# Side-chain replacements in a nanobody against a TrmB-domain protein

The target is a transcription regulator TrmB N-terminal domain-containing protein from Chloroflexota.

Target sequence: MFGSKQGKQQRLDQYEALLAETPLTAAELAYRLGVPRSTVIRDLPLLEERGLLLSEDEEGRLHMFRRWW

Starting nanobody, numbered sequentially along the chain: EVQLVESGGGVVQPGGSLRLSCAASGFSFHLIYMSWVRQAPGKGPEWVSYINAGGGKTRYADSVKGRFTISRDNSKNTLYLQMNSLRPEDTALYYCAKPGPRTGRFTFDLSSQGTLVTVSS

Folding the sequences together gives this model.
């Protein structure tokens, strides 16, 4: 279980890398990382600290954007 | 289906306060940044405020800084706008907005009802 500050940052690195390649659902991210979906849900808003924002398409896939302001 | 339903508008005197609510459904509200937008009669839409998905970061248009506060309750899928020290120029139809499904830009849909705020003496 990733509960440490460094473990969280490693997970955020992985979300960023994966979403840079293609839009994915939270469930797909959880599968790729081998963590519970609830961990992904708690982590994803933290990408904004890196200037990264999310939108969601009609299939639930998350699209990542660099904050434009 | 995505739904955003605004409420809490009304008629107030200058200097008064109102709190607007936006009930959200049909998308992962807690993962998505949100905004308030307003449209005064005969004018184009004006961005008012932004809040990030987690609620910790906010931004405001210069015309409302210090008077308006955006907030969200992710457990209730609800966005709020506390409006204090209201002025006649704040009179507008207020809408909440989310980013488009495949873009980082806010969507604005004139078919939604919005909530009307009228500030008059």
């Amino acid at each position: 279980m990733f509960g440490s500050k460094q473990g969280k940052q490693q997970r955020l690195d992985q979300y960023e890398a994966l979403l840079a390649e293609t839009p994915l659902t939270a469930a797909e991210l959880a599968y790729r990382l081998g963590v519970p979906r609830s961990t992904v849900i708690r982590d994803l808003p933290l990408l904004e600290e890196r200037g990264l924002l999310l939108s969601e398409d009609e299939e639930g896939r998350l699209h990542m954007f660099r904050r434009w302001w | 289906e995505v739904q955003l339903v605004e409420s809490g508008g009304g008629v107030v005197q200058p200097g008064g306060s109102l709190r607007l609510s936006c009930a959200a459904s049909g998308f992962s509200f807690h993962l998505i940044y949100m905004s308030w937008v307003r449209q005064a009669p005969g004018k184009g839409p004006e961005w008012v405020s932004y809040i990030n998905a987690g609620g910790g970061k906010t931004r405001y248009a210069d015309s409302v800084k210090g008077r308006f506060t955006i907030s969200r309750d992710n457990s209730k899928n609800t966005l709020y706008l506390q409006m204090n020290s209201l002025r006649p120029e704040d009179t507008a139809l207020y809408y909440c907005a989310k980013p488009g499904p495949r873009t980082g830009r806010f969507t604005f849909d004139l078919s939604s009802q919005g909530t009307l705020v009228t500030v008059s003496s």

All structures and outcomes described here are computed predictions, and none comes from a binding experiment.

Design 1. The starting nanobody, the first baseline, receives K57R+P101Y. K57 in CDR2 lies near the like charge of target R67, while P101 in CDR3 rests on target D57 and forms a backbone hydrogen bond with target S55. Predicted affinity is lower. R57 still faces that positive charge, and Y101 contacts target D57 and H63 but lacks the backbone bond. Binder L31 also loses target I41, and binder R102 loses target E59 and H63. These losses may outweigh what tyrosine adds.

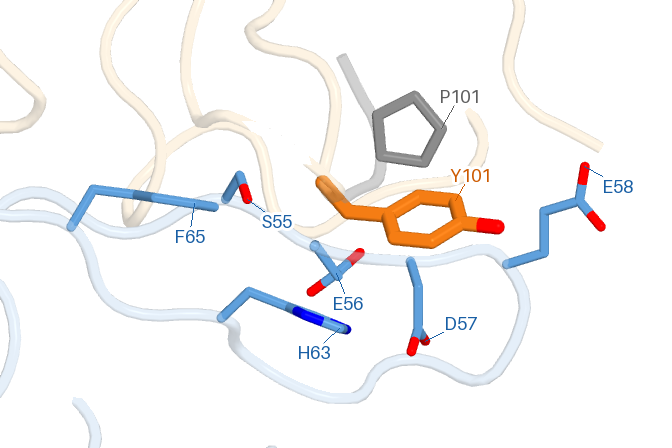
P101Y near target S55, D57 and H63, with the old side chain gray, the new one orange and target residues blue. Only one of the repeated predictions is pictured each time, with dashes for its possible hydrogen bonds; a bond that most other predictions lack is treated as absent in the text.

Design 2. K57R is made alone, again beside target R67. This design is expected to be a much weaker binder than the baseline, and it has no reliable docking position. Charge alone cannot explain this, since lysine is also positive and the same arginine costs less alongside P101Y.

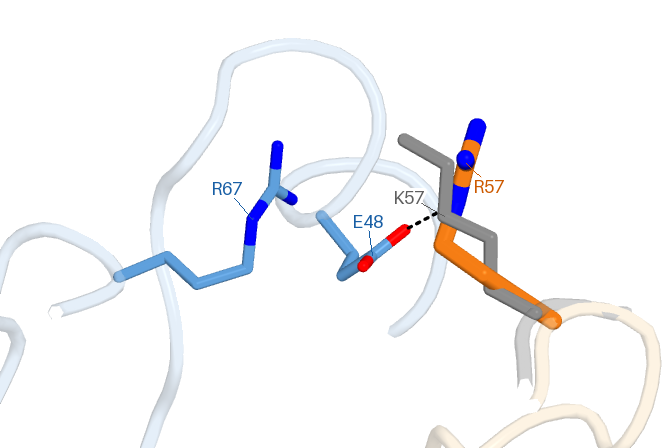
K57R with target E48 and R67.

Design 3. P101K puts lysine in place of the proline that meets target S55 and D57. The replacement is predicted to destabilize the complex greatly, leaving the binding geometry uncertain. Although lysine could complement the nearby acidic residues, proline's rigidity may matter more to the loop.

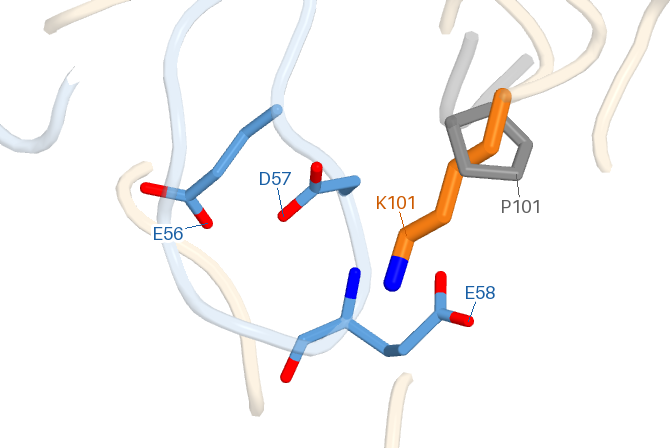
P101K laid onto the baseline's pose, beside target E56, D57 and E58.

Design 4. I32V shortens a CDR1 side chain that sits against target S55. Predicted affinity is far lower, and no dependable arrangement of the two chains emerges. Valine is just one carbon smaller, which suggests that this position needs a close fit.

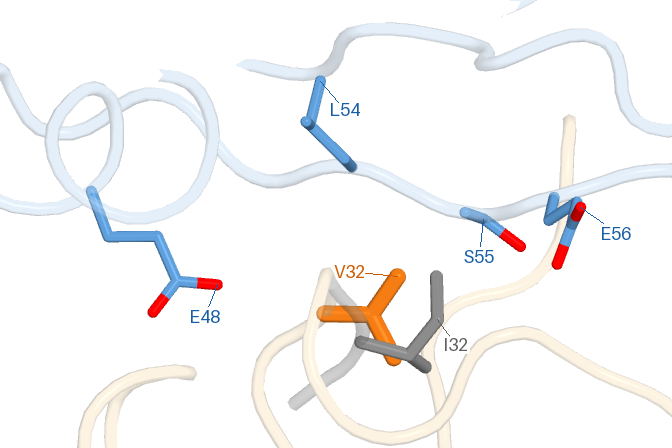
I32V with target E48, L54, S55 and E56.

Design 5. L31D replaces the CDR1 leucine nestled among target I41, L44, P45 and L62. The design is far inferior by the score and cannot be placed on the target with confidence. A carboxylate would probably shed water against this hydrophobic patch without finding a compensating partner.

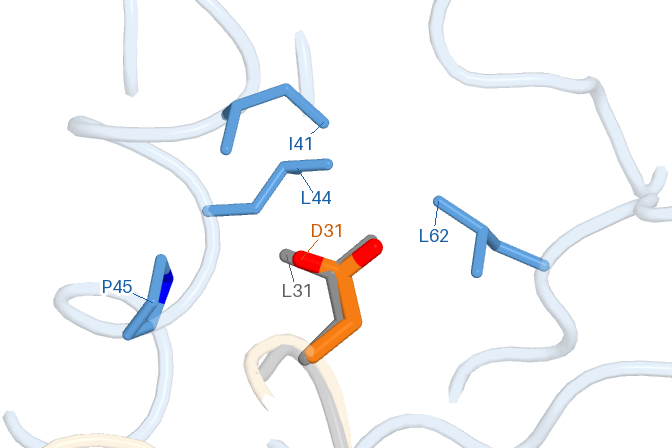
L31D laid onto the baseline's pose, among target I41, L44, P45 and L62.

Design 6. R102M neutralizes a CDR3 arginine that forms salt bridges with target E58 and E59, leans on target H63 and lies near target R61. A much weaker binder is expected, with no well-defined pose. Methionine cannot form salt bridges, a loss that likely exceeds any relief from repulsion by target R61.

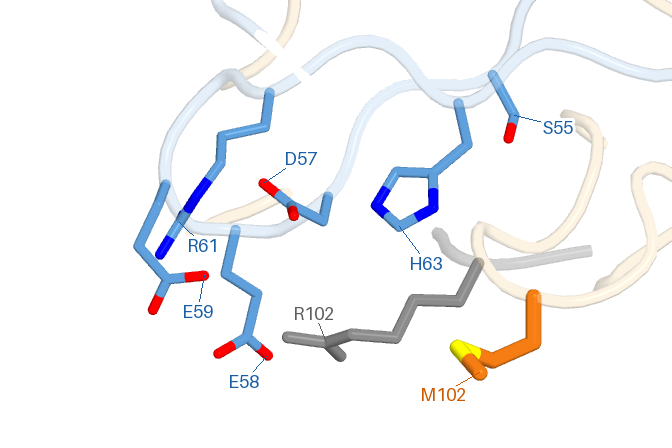
R102M with target E58, E59, R61 and H63.

Design 7. G100E adds an acidic side chain to CDR3, where glycine only grazes target S55. Predicted affinity is higher, and this design becomes the baseline. E100 itself still makes little contact, but binder K98 gains a hydrogen bond to the backbone of target E56, and binder P101 now rests on that residue too. Binder R102 gives up its salt bridge with target E59. The benefit appears indirect, perhaps from restricting a flexible loop.

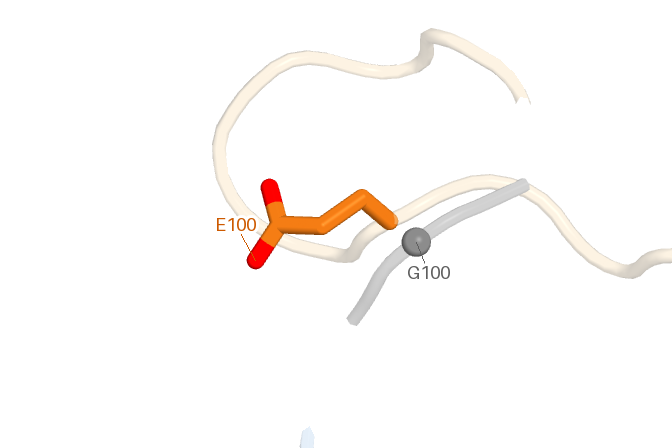
G100E, with no target residue close enough to be drawn.

Design 8. I32F+G54R enlarges two residues. I32 now contacts target S55 and E56, whereas G54 in CDR2 has no consistent partner. The pair is predicted to destabilize the complex severely, and the pose becomes uncertain. Phenylalanine may crowd the target strand, or arginine may distort CDR2, but their effects cannot be separated.

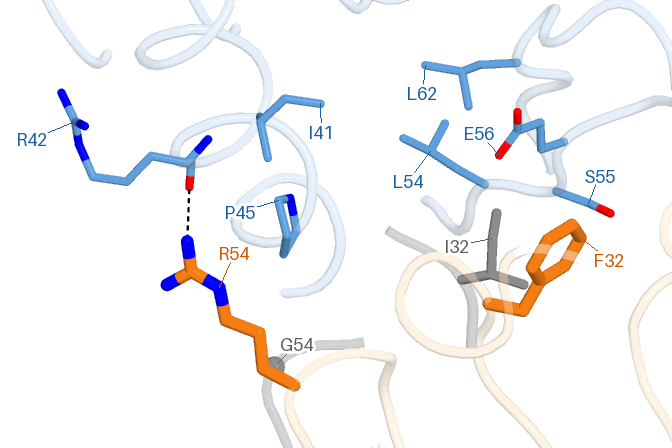
I32F+G54R with target I41, R42, P45, L54, S55 and E56.

Design 9. I32R introduces a long, charged side chain where isoleucine meets target S55 and E56. By the score, the result is far inferior, and it yields no trustworthy contacts. Taken with the valine result, this suggests that both the size and the nonpolar character of isoleucine suit the site.

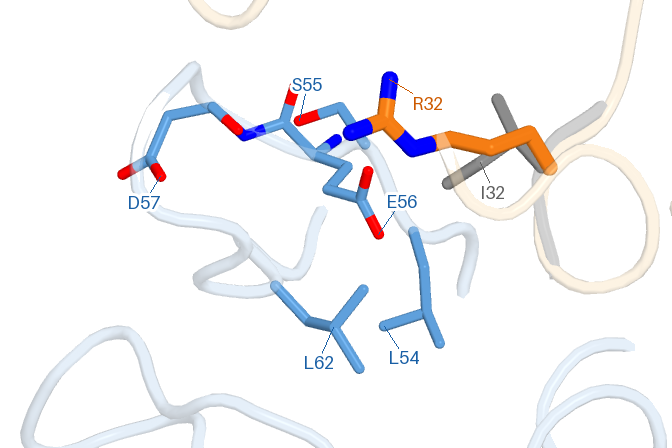
I32R laid onto the baseline's pose, near target L54, S55, E56, D57 and L62.

Design 10. H30S exchanges a CDR1 histidine that, in this baseline, only brushes target I41 and P45. The design is expected to be a stronger binder, so H30S is carried forward with G100E. Serine makes the same marginal contacts, which leave the improvement unexplained.

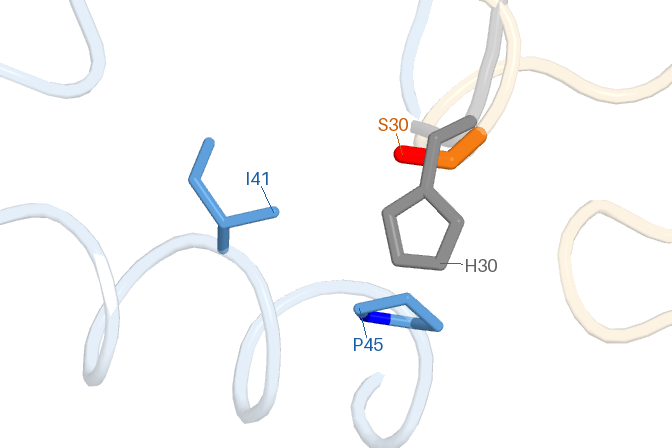
H30S beside target I41 and P45.

Design 11. Y33T removes the CDR1 ring that lies on target L53 and L54. Predicted affinity is much lower. T33 hydrogen-bonds to target E48, binder I32 shifts from target E56 to L54, and binder A53 reaches target P45. Binder K98 loses its bond to target E56. The new contacts apparently cannot make up for this loss and for the missing cover over the leucines.

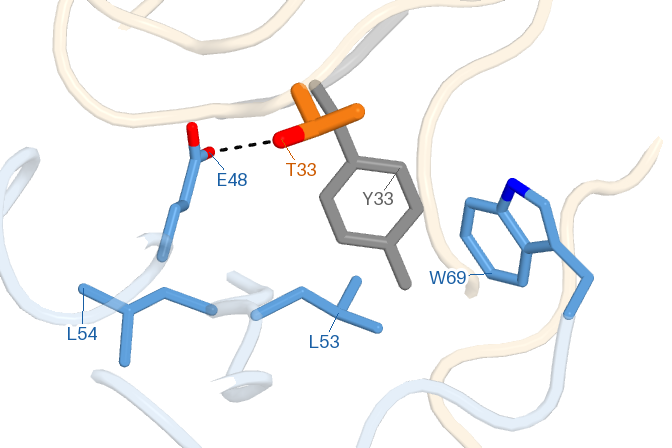
Y33T with target E48, L53, L54 and W69.

Design 12. S28T+Y50L alters two regions. S28 in CDR1 hydrogen-bonds to target E56 through both backbone and side chain, and Y50, at the edge of CDR2, touches target W69. Together the replacements are predicted to stabilize the complex, and both join the baseline. T28 preserves the bonds, while L50 contacts target W68 as well as W69. Binder N52 and K57 also reach target W69, and the backbone of binder G54 bonds to target E48. The smaller leucine may let the tryptophans settle closer, although neither replacement is tested alone.

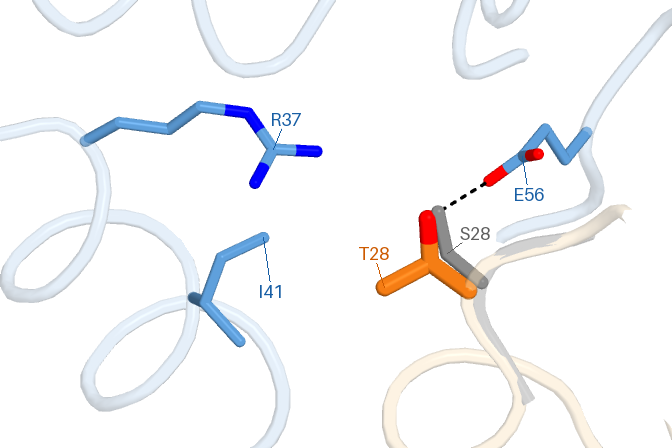
S28T with target R37, I41 and E56.

Design 13. R59F replaces an arginine just past CDR2 that lies against target W69 and hydrogen-bonds to its backbone. The design is inferior by the score. F59 retains the packing but cannot donate the bond, and binder N52 and K57 lose the tryptophan. The backbone bond to target S55 also moves from binder P101 to P99. Arginine's polar tip probably helps hold the target's last residue in place.

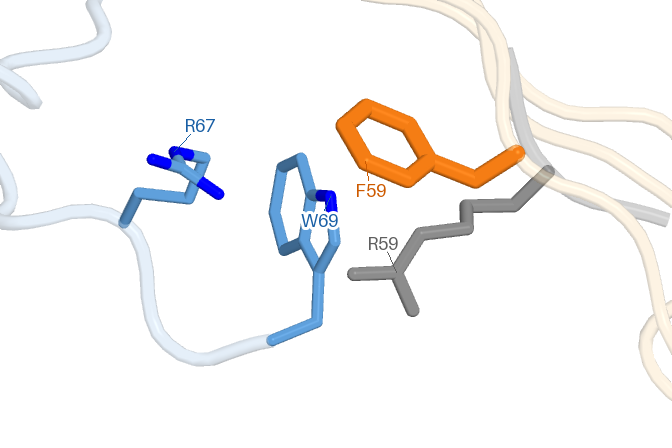
R59F beside target R67 and W69.

Design 14. F27R changes a CDR1 phenylalanine that has only a glancing contact with target E56. This is expected to be a far weaker binder. R27 finds no stable partner, and target E56 loses its contact with binder I32 and its bonds with binder K98 and the T28 backbone. Phenylalanine likely supports the loop from within, positioning the residues that do touch the target.

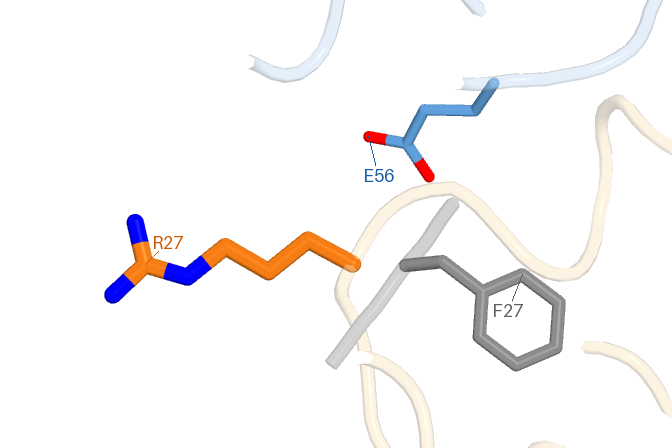
F27R near target E56.

Design 15. Y33W enlarges the ring resting on target L53 and L54. Predicted affinity is far lower. W33 keeps target L53 but trades L54 for W69. Threonine also loses the direct contact with target L54, so tyrosine may have the shape needed to span both leucines.

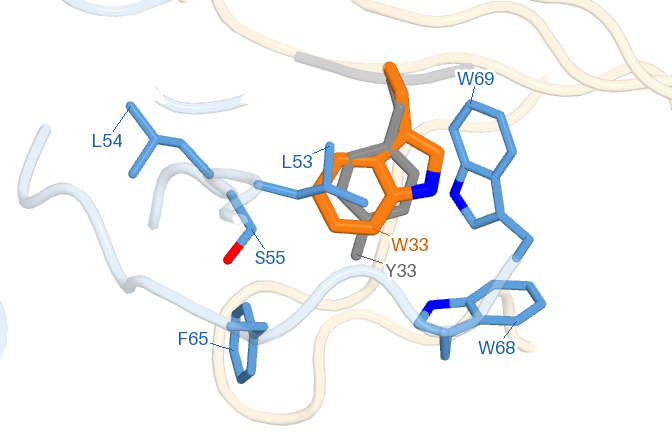
Y33W with target L53, L54, F65, W68 and W69.

Design 16. F106W enlarges a CDR3 phenylalanine that presses against target W68. The replacement is predicted to destabilize the complex strongly. W106 scarcely reaches that residue, suggesting that the bulkier ring cannot adopt the same close fit.

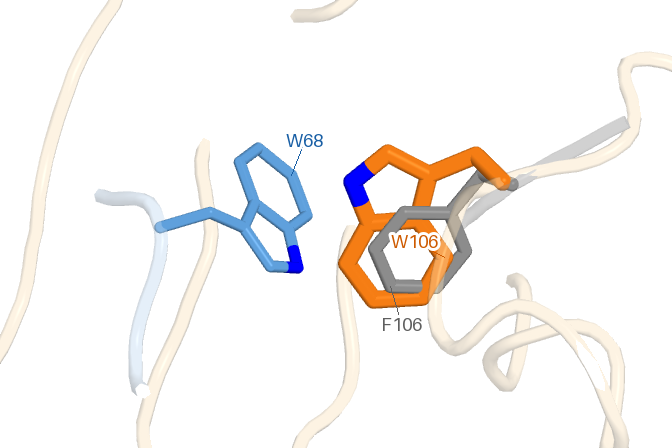
F106W beside target W68.

Design 17. P101Y+G104E changes two CDR3 residues that use their backbones for hydrogen bonds, P101 to target S55 and G104 to target W68. P101 also rests on target E56 and D57. The design is far inferior by the score. Y101 contacts target D57 and H63 and bonds to E58, but E104 has no lasting contact. Both backbone bonds disappear, as do those from binder A53 and G54 to target E48, though A53 gains target P45. A reshaped CDR3 could account for this, with either replacement contributing.

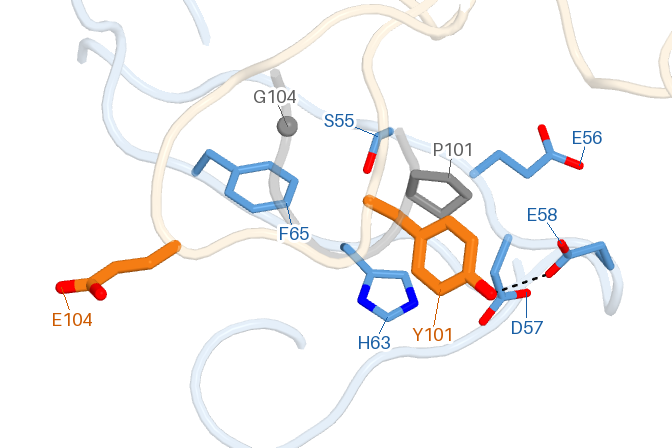
P101Y+G104E with target S55, E56, D57, E58 and H63.

The best overall is design 12, which carries S28T+H30S+Y50L+G100E. Its predicted affinity is far higher than that of the start, and its interface is modelled with confidence.

Final sequence: EVQLVESGGGVVQPGGSLRLSCAASGFTFSLIYMSWVRQAPGKGPEWVSLINAGGGKTRYADSVKGRFTISRDNSKNTLYLQMNSLRPEDTALYYCAKPEPRTGRFTFDLSSQGTLVTVSS

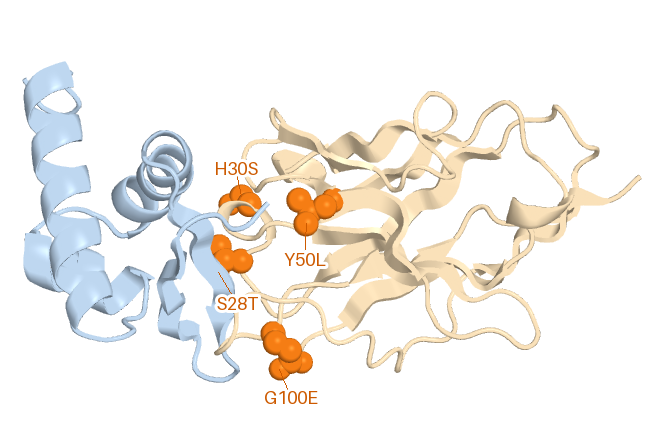
The whole final complex, with the target pale blue, the binder pale orange and side chains that differ from the start as orange spheres.

Against this target, the predictions favor closely sized hydrophobic side chains. Binder L31 covers the patch formed by target I41, L44, P45 and L62, while binder I32 and Y33 follow the target strand from L53 to E56. Binder L50 and F106, helped by K57, R59 and R105, pack around target W68 and W69, with arginine at 59 also supplying a hydrogen bond.

The favored polar contacts rely heavily on backbones. Target E56 pairs with binder K98 and a small hydroxyl-bearing residue at 28, and target E48 with binder N52, A53 and G54. Binder P101 and G104 bond to target S55 and W68, respectively. Residues with little contact matter too, and the predictions prefer phenylalanine at 27, serine at 30 and glutamate at 100.

The predictions disfavor charge at binder positions 27, 31 and 32, resizing at 32 and 33, a larger ring at 106, arginine at 57 and loss of proline at 101. Neutralizing binder R102 is costly in the starting design, although that residue is not among the final contacts. A new side-chain contact generally brings no predicted benefit when existing backbone bonds are lost with it.